# An antibody Fv against a Parcubacteria phosphohexomutase-family protein

The target is an alpha-D-phosphohexomutase alpha/beta/alpha domain-containing protein from the Parcubacteria group, possibly a single domain of it: MAEIFRANDIRGLYLSEINKALAFKVGEALANIFADGIVVIAHDARRGAKVLTEALVEGFQRGWKEQRKIHALKIIGLATTPMFYFFVNRFKASGGVMVTASHNPPEYNGFKIVKEGAVVLSPAIIKESIRN

The starting Fv, with its heavy and light variable domains: VH: EVQLQESGPSLVKPSQTLSLTCSVTGDSITDDEWSWIRKFPGNKLEYMGYIEVEGDTKYHPSLKSRISITRDTSKNQYYLQLNSVTTEDTATYYCARSNMKYWGQGTSVTVSS VL: DIVLTQSPATLSVTPGDSVSLSCRASQSVDKFFHWYQQKSHESPRLLIKYIVLQESGIPSRFSGSGSGTDFTLSINSVETEDFGMYFCQQDYVFPYTFGGGTKLEIK

In silico complex, binder last:
């Protein structure tokens, strides 16, 4: 658990470390952190990406259910990391999450988190809210 | 839209193997997790297990010695095999996507001599 | 295994009544708790996910509440189409489990 929270992203072995429950908790925690507005969601071509993306979206929805905020998800689907950054800036989004493990072996997955301007957001900020 | 349909025998004799097929349309089975659930007489539901994106499976502990969930990605189908059935395996069997928003229609299976 | 205990087993009501269905978990399931409806000769239908989130297309008269181990499904002004079985379900800890069901029937 602790080693999946890296300096610039969350990543680890799919299922044993990176799973639906974690994806949900990431979304729920970020719903409390991102400012009002648009949140961009994307994923790469890794297996498990759709499962994790669905859970992540549900986490955002759950976190926002208890808030009086103006929110929208822009779920752009399959994208490269540069495309994800582009859309965060194009939509002037308050944040974004890319379901990816970039260059890691195929059995890995993870989450790259950005705030406004596609500026990397350290996952340390949500680490405590994800712990049970 | 994702649609699932179960197919297989409605009657199986004790000690035989129950084999069911779930045919999936509207999405590729390689991109998601797929489950088998059954409903016994008396309305008790049991989550039997699932096959995940990488092809690995997870099974209810009480079924682990008898159950097999497999898939054929070229046919977009996944399968339930339950060995050594008894009358206690009489149930309606459902296939479902792992988030359980999409379910098949269910297929009634009776285990009887 | 996490045991989900639903009560009552049967609830007889007149259309227009408001009702609550209870589900108790033997240990915490966090927010990984869901409600399903199953009418005669139909597949289960997801109503409420993650305790409080209505699934798309579900009428607003259905709502969920609770936390941890004690959960409630509320139906405000029951309609004739609402009669059937209701199941709670957890997917926090494998094996995932369902409650025993509550039958909602016409009085």

Antibody residues carry H: or L: and are numbered sequentially along each chain, while target residues have no prefix. The light chain faces target helices where F24 lies among charged residues such as K25, E28, E58 and R62. The heavy chain meets helical K20, K50, V51 and E54, and loops bearing L15 and R47.

All structures and binding changes here are computed, with no measurement to confirm them. Each trial is compared with the template, the best design so far.

## CDR-H2 and the salt bridges

What happens with H:E52V, at a CDR-H2 glutamate resting against L15? The variant ranks about the same, so the template stays. Valine still touches L15, although H:E54 loses its packing against R47. The acid at H:52 appears dispensable.

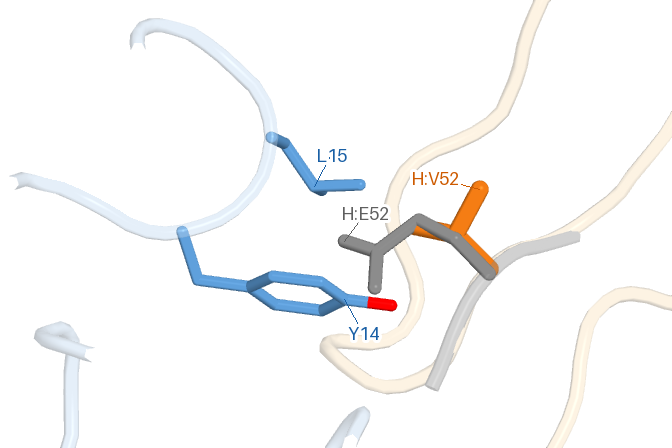
H:E52V near Y14 and L15, with the old side chain gray, the new one orange and target residues blue. These views use one predicted model apiece and draw its polar contacts as dashes; only those that persist from model to model count as bonds in the text.

How does H:N99A+L:K49E fare, when H:N99 in CDR-H3 grazes E54 and the framework lysine L:K49 forms a salt bridge with E58? Predicted binding is much weaker, and the model cannot place the antibody reliably. Turning an attraction to E58 into a repulsion is a likely cause, though the alanine may contribute.

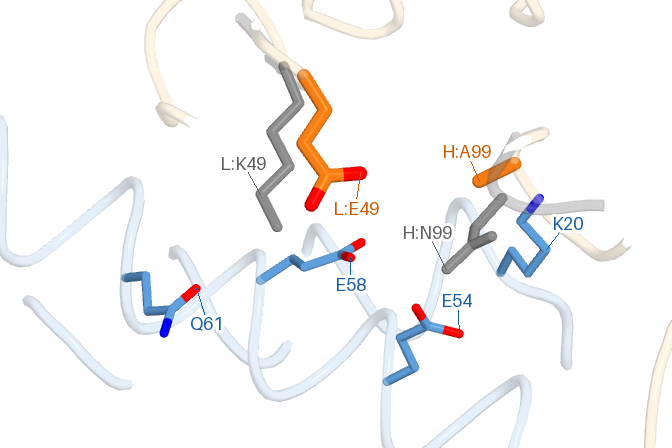
H:N99A+L:K49E with K20, E54, E58 and Q61.

Next, H:R97 in CDR-H3 pairs with E54, while L:K31 in CDR-L1 lies against F24 and R62 and pairs with E28. What does H:R97A+L:K31R do? Together the substitutions are predicted to be harmless but bring no gain, and neither is kept. Arginine preserves the lysine's contacts, whereas alanine makes no lasting one. The H:D27 salt bridge to K50 and the L:V52 contact with K65 also disappear. The bridge to E54 may be expendable, unless the new arginine offsets its loss.

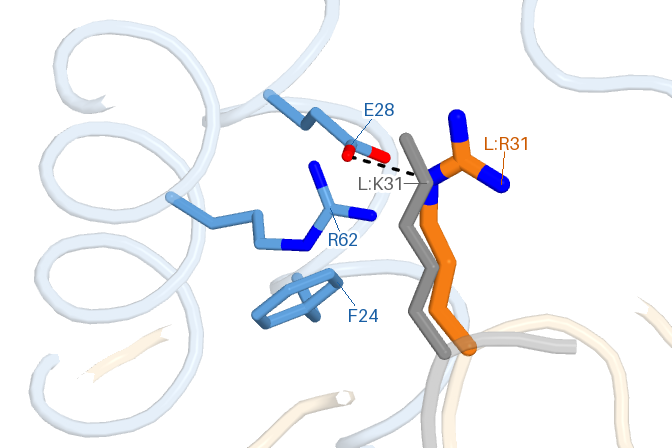
L:K31R with F24, E28 and R62.

What of H:D31N+L:D30N, where the CDR-H1 aspartate brushes K50 and V51 and the CDR-L1 aspartate pairs with K25? This variant ranks lower, and its position on the target is uncertain. Asparagine keeps roughly the shape of aspartate without the charge, so attraction to one or both lysines probably matters.

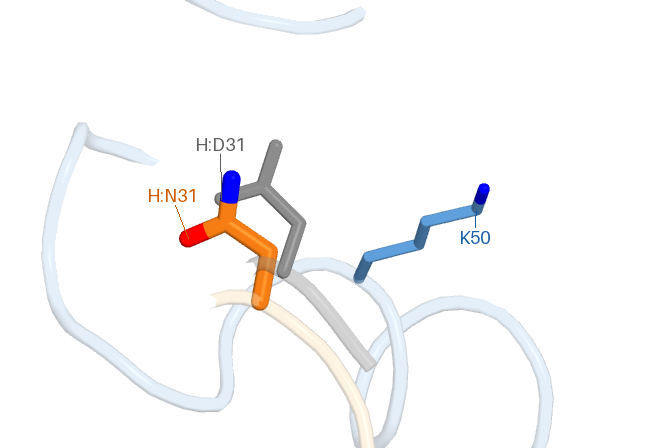
H:D31N beside K50.

## The light-chain loops and heavy-chain rim

In CDR-L2, L:Y50 lies against F24 and E58 and hydrogen-bonds to E58, with a backbone hydrogen bond linking it to R62. H:S98 in CDR-H3 only skims K20. Where does H:S98A+L:Y50M lead? It is expected to be a weaker binder, with no dependable model of the complex. Methionine lacks the tyrosine's ring and hydroxyl, a plausible explanation, but the pair leaves the cause open.

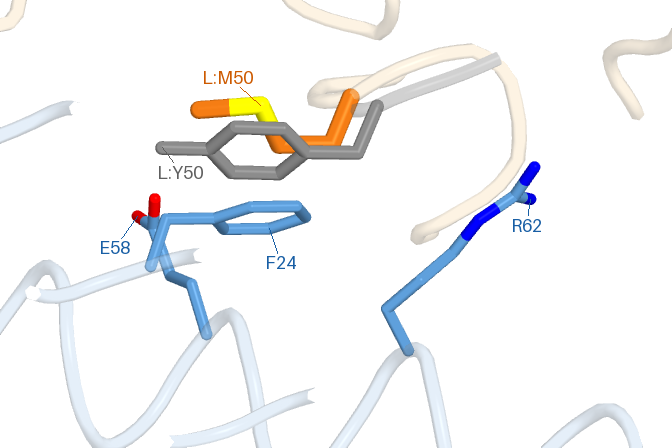
L:Y50M with F24, E58 and R62.

What does H:D31W do on its own, replacing the aspartate at the edge of K50 and V51? It is predicted to bind more weakly, and no clear binding arrangement emerges. Like asparagine, tryptophan removes the negative charge near K50, and its bulk may add a problem.

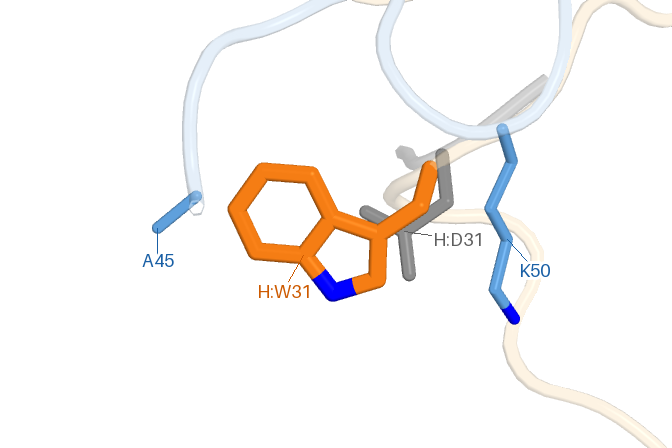
H:D31W near A45 and K50.

How does H:S98T+L:L53I compare, changing the serine near K20 and the CDR-L2 leucine that lies along Q61, R62 and K65? Predicted binding is weaker, and the placement is unreliable. Both new residues branch close to the backbone, which could alter loop shape or fit at either position.

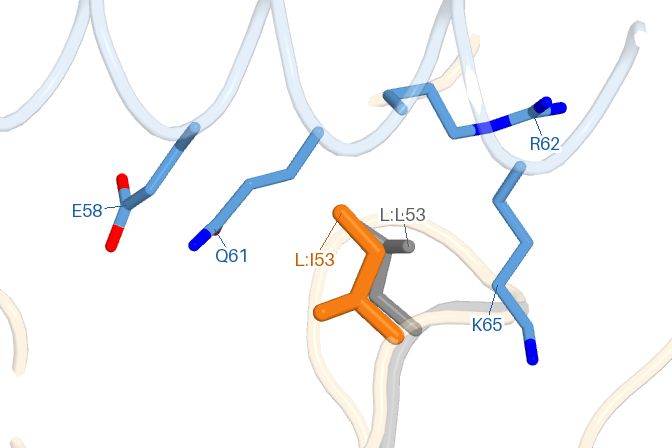
L:L53I with E58, Q61, R62 and K65.

And H:E52D+L:K31H, which shortens the acid beside L15 and replaces the lysine paired with E28? The pair ranks lower, without a trustworthy structure. Histidine is shorter than lysine or arginine and mostly uncharged at neutral pH, so it probably serves E28 poorly. Valine was tolerated at H:52, but that does not clear aspartate.

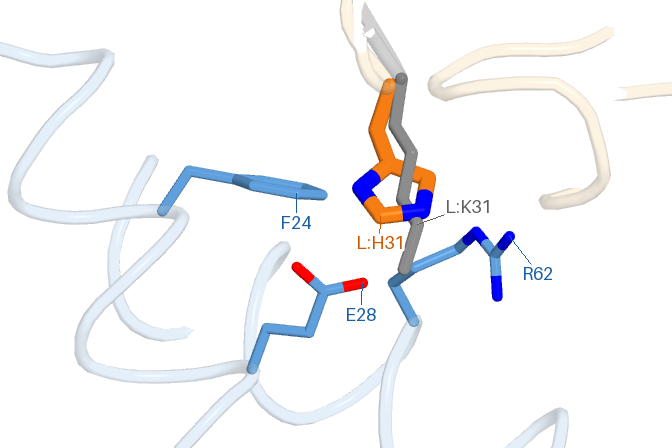
L:K31H with F24, E28 and R62.

## The helical face around F24 and R62

What follows from L:Y50T alone, at the tyrosine contacting F24, E58 and R62? The substitution is predicted to be very harmful, and the model finds no convincing placement. Threonine has a hydroxyl, but probably lacks the reach to use it on E58 or to cover F24. This trial isolates the tyrosine's importance.

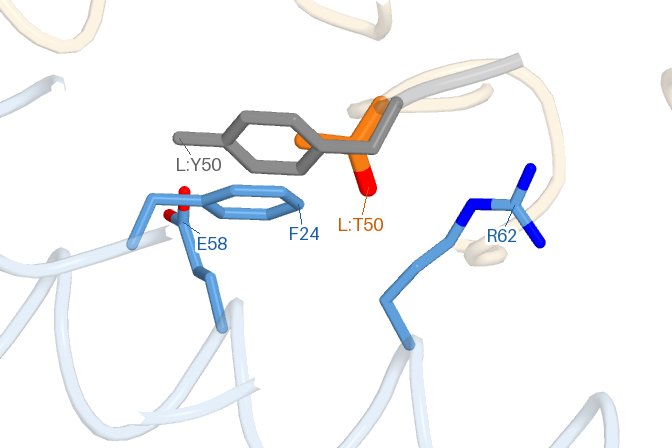
L:Y50T with F24, E58 and R62.

How about L:D30W+L:V52W, replacing the partner of K25 and the CDR-L2 valine that rests on R62 and K65? The variant ranks far lower, with its orientation unresolved. Tryptophan cannot form the salt bridge, and either large ring might crowd the helices.

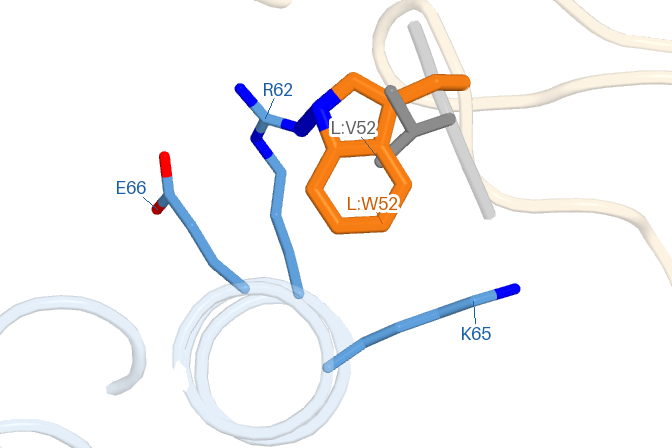
L:V52W with R62, K65 and E66.

What does L:L53Y make of the leucine's place along Q61, R62 and K65? Predicted binding is much weaker, and the complex cannot be modelled with confidence. A long, rigid tyrosine may not fit here. Along with the isoleucine trial, this suggests that the position is sensitive to shape.

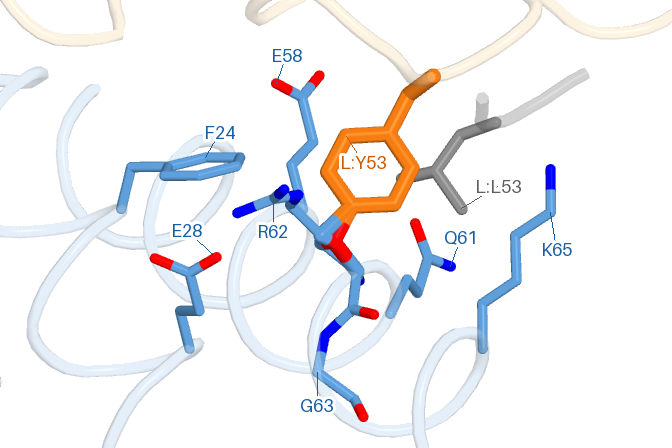
L:L53Y among F24, E58, Q61, R62 and K65.

Where does L:Y50V+L:V52T rank, changing the tyrosine over F24 and E58 and the valine against R62 and K65? It ranks far lower and yields no reliable structure. Losing the tyrosine could suffice, as L:Y50T suggests, so little can be inferred about threonine at L:52.

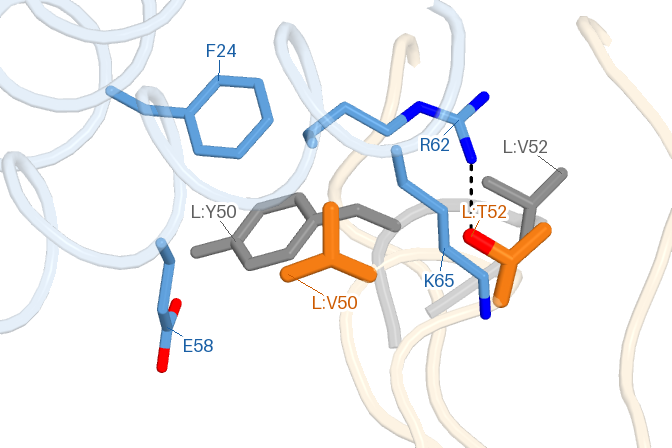
L:Y50V+L:V52T with F24, E58, R62 and K65.

In CDR-L1, L:F32 sits against A21, F24 and K25. What is the effect of L:F32R? It is expected to be a much weaker binder, and where it would sit is unclear. Arginine presumably gives up the phenyl ring's nonpolar fit while bringing positive charge close to K25.

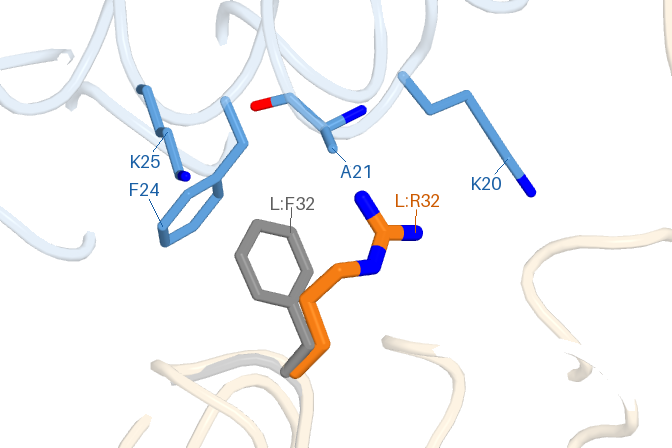
L:F32R laid onto the template's pose, with K20, A21, F24 and K25.

What comes of H:D32E+L:V52I, lengthening both the CDR-H1 acid that touches V51 near E54 and the valine against R62 and K65? The pair is predicted to bind much more tightly and becomes the template. Isoleucine keeps both contacts, while H:E32 leaves V51 but remains near the like charge of E54. L:Y50 gains packing against R62 as L:L53 loses it, and the H:D27 bridge to K50 goes. A slightly larger nonpolar residue may fit the helix better, but the contacts do not clearly explain the gain, and neither substitution can be credited alone.

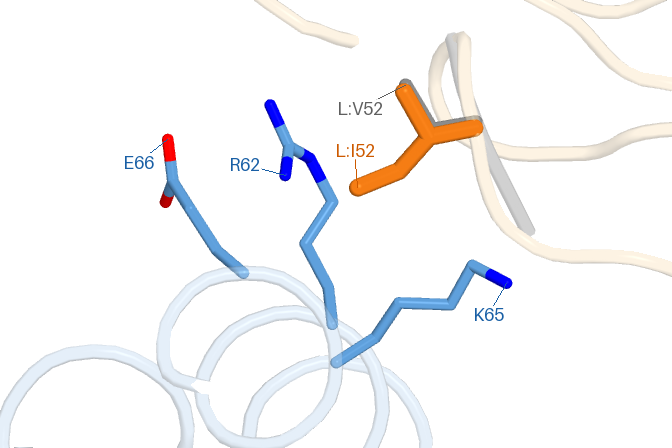
L:V52I with R62, K65 and E66.

## The target's loops and the adjoining helices

In this template, H:E54 in CDR-H2 touches Y14 and R47 and forms a salt bridge with R47. What does H:E54F do? Predicted binding is much stronger, and the substitution is carried forward. Phenylalanine lies against Y14, R47 and now E107. H:E33 gains a hydrogen bond to Y14 and H:V53 packs against that tyrosine, while L:Y50 loses its packing with R62 and H:R71 comes near the like charge of R47. A ring can cover both tyrosine and the flat end of arginine, which may be worth more than an exposed salt bridge.

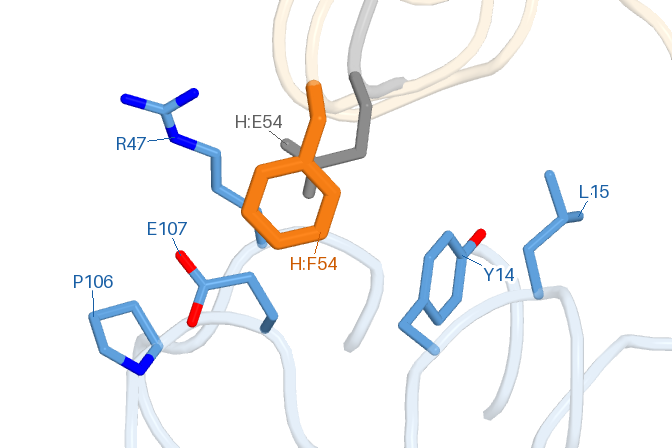
H:E54F with Y14, L15, R47, P106 and E107.

How does L:F32I+L:I52L fare, replacing the ring against A21, F24 and K25 and the isoleucine now resting on R62? It ranks far lower, so the template stays. L:L52 reaches R62 and K65, but L:I32 retains only F24. The lost coverage of A21 and K25 is the likelier cause, consistent with L:F32R, though leucine may share the blame.

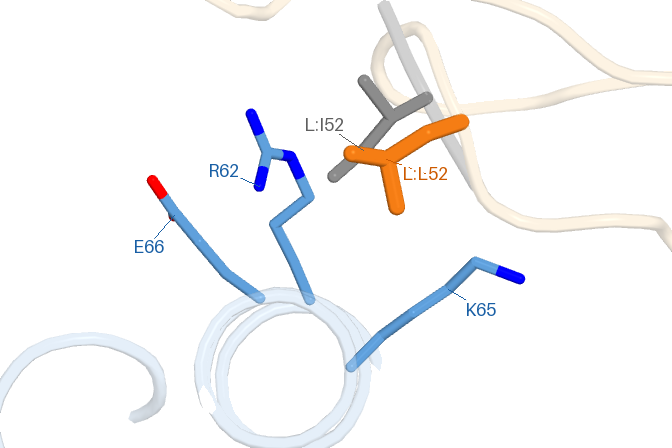
L:I52L with R62, K65 and E66.

## The complete interface

The best design carries H:D32E+H:E54F+L:V52I. It ranks far higher than the start, and its interface is modelled with confidence.

Its sequence: VH: EVQLQESGPSLVKPSQTLSLTCSVTGDSITDEEWSWIRKFPGNKLEYMGYIEVFGDTKYHPSLKSRISITRDTSKNQYYLQLNSVTTEDTATYYCARSNMKYWGQGTSVTVSS VL: DIVLTQSPATLSVTPGDSVSLSCRASQSVDKFFHWYQQKSHESPRLLIKYIILQESGIPSRFSGSGSGTDFTLSINSVETEDFGMYFCQQDYVFPYTFGGGTKLEIK

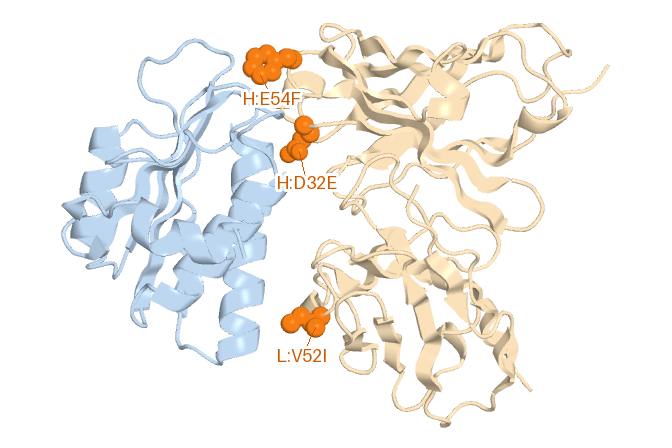
The whole final complex, with the target pale blue, the binder pale orange and side chains that differ from the start as orange spheres.

The predictions favor aromatic side chains at three places: L:Y50 over F24 with a hydrogen bond to E58, L:F32 against A21, F24 and K25, and H:F54 against Y14, R47 and E107. Each has support from a single substitution. Along Q61 and R62 they favor medium-sized aliphatic residues, namely leucine at L:53 and isoleucine at L:52, the latter supported only together with H:E32.

Around these, the models favor matching charges: H:D31 with K50, L:D30 with K25, L:K49 with E58, and lysine or arginine at L:31 with E28. Most of that evidence comes from paired substitutions. H:E33 also links K20 and Y14, but is never varied. H:52, and perhaps H:97, appear more forgiving.

The predictions argue against removing the light-chain rings at L:32 and L:50, and against neutralizing or reversing those matched charges. They also discourage bulky aromatics at H:31 and L:53, and possibly at L:30 and L:52.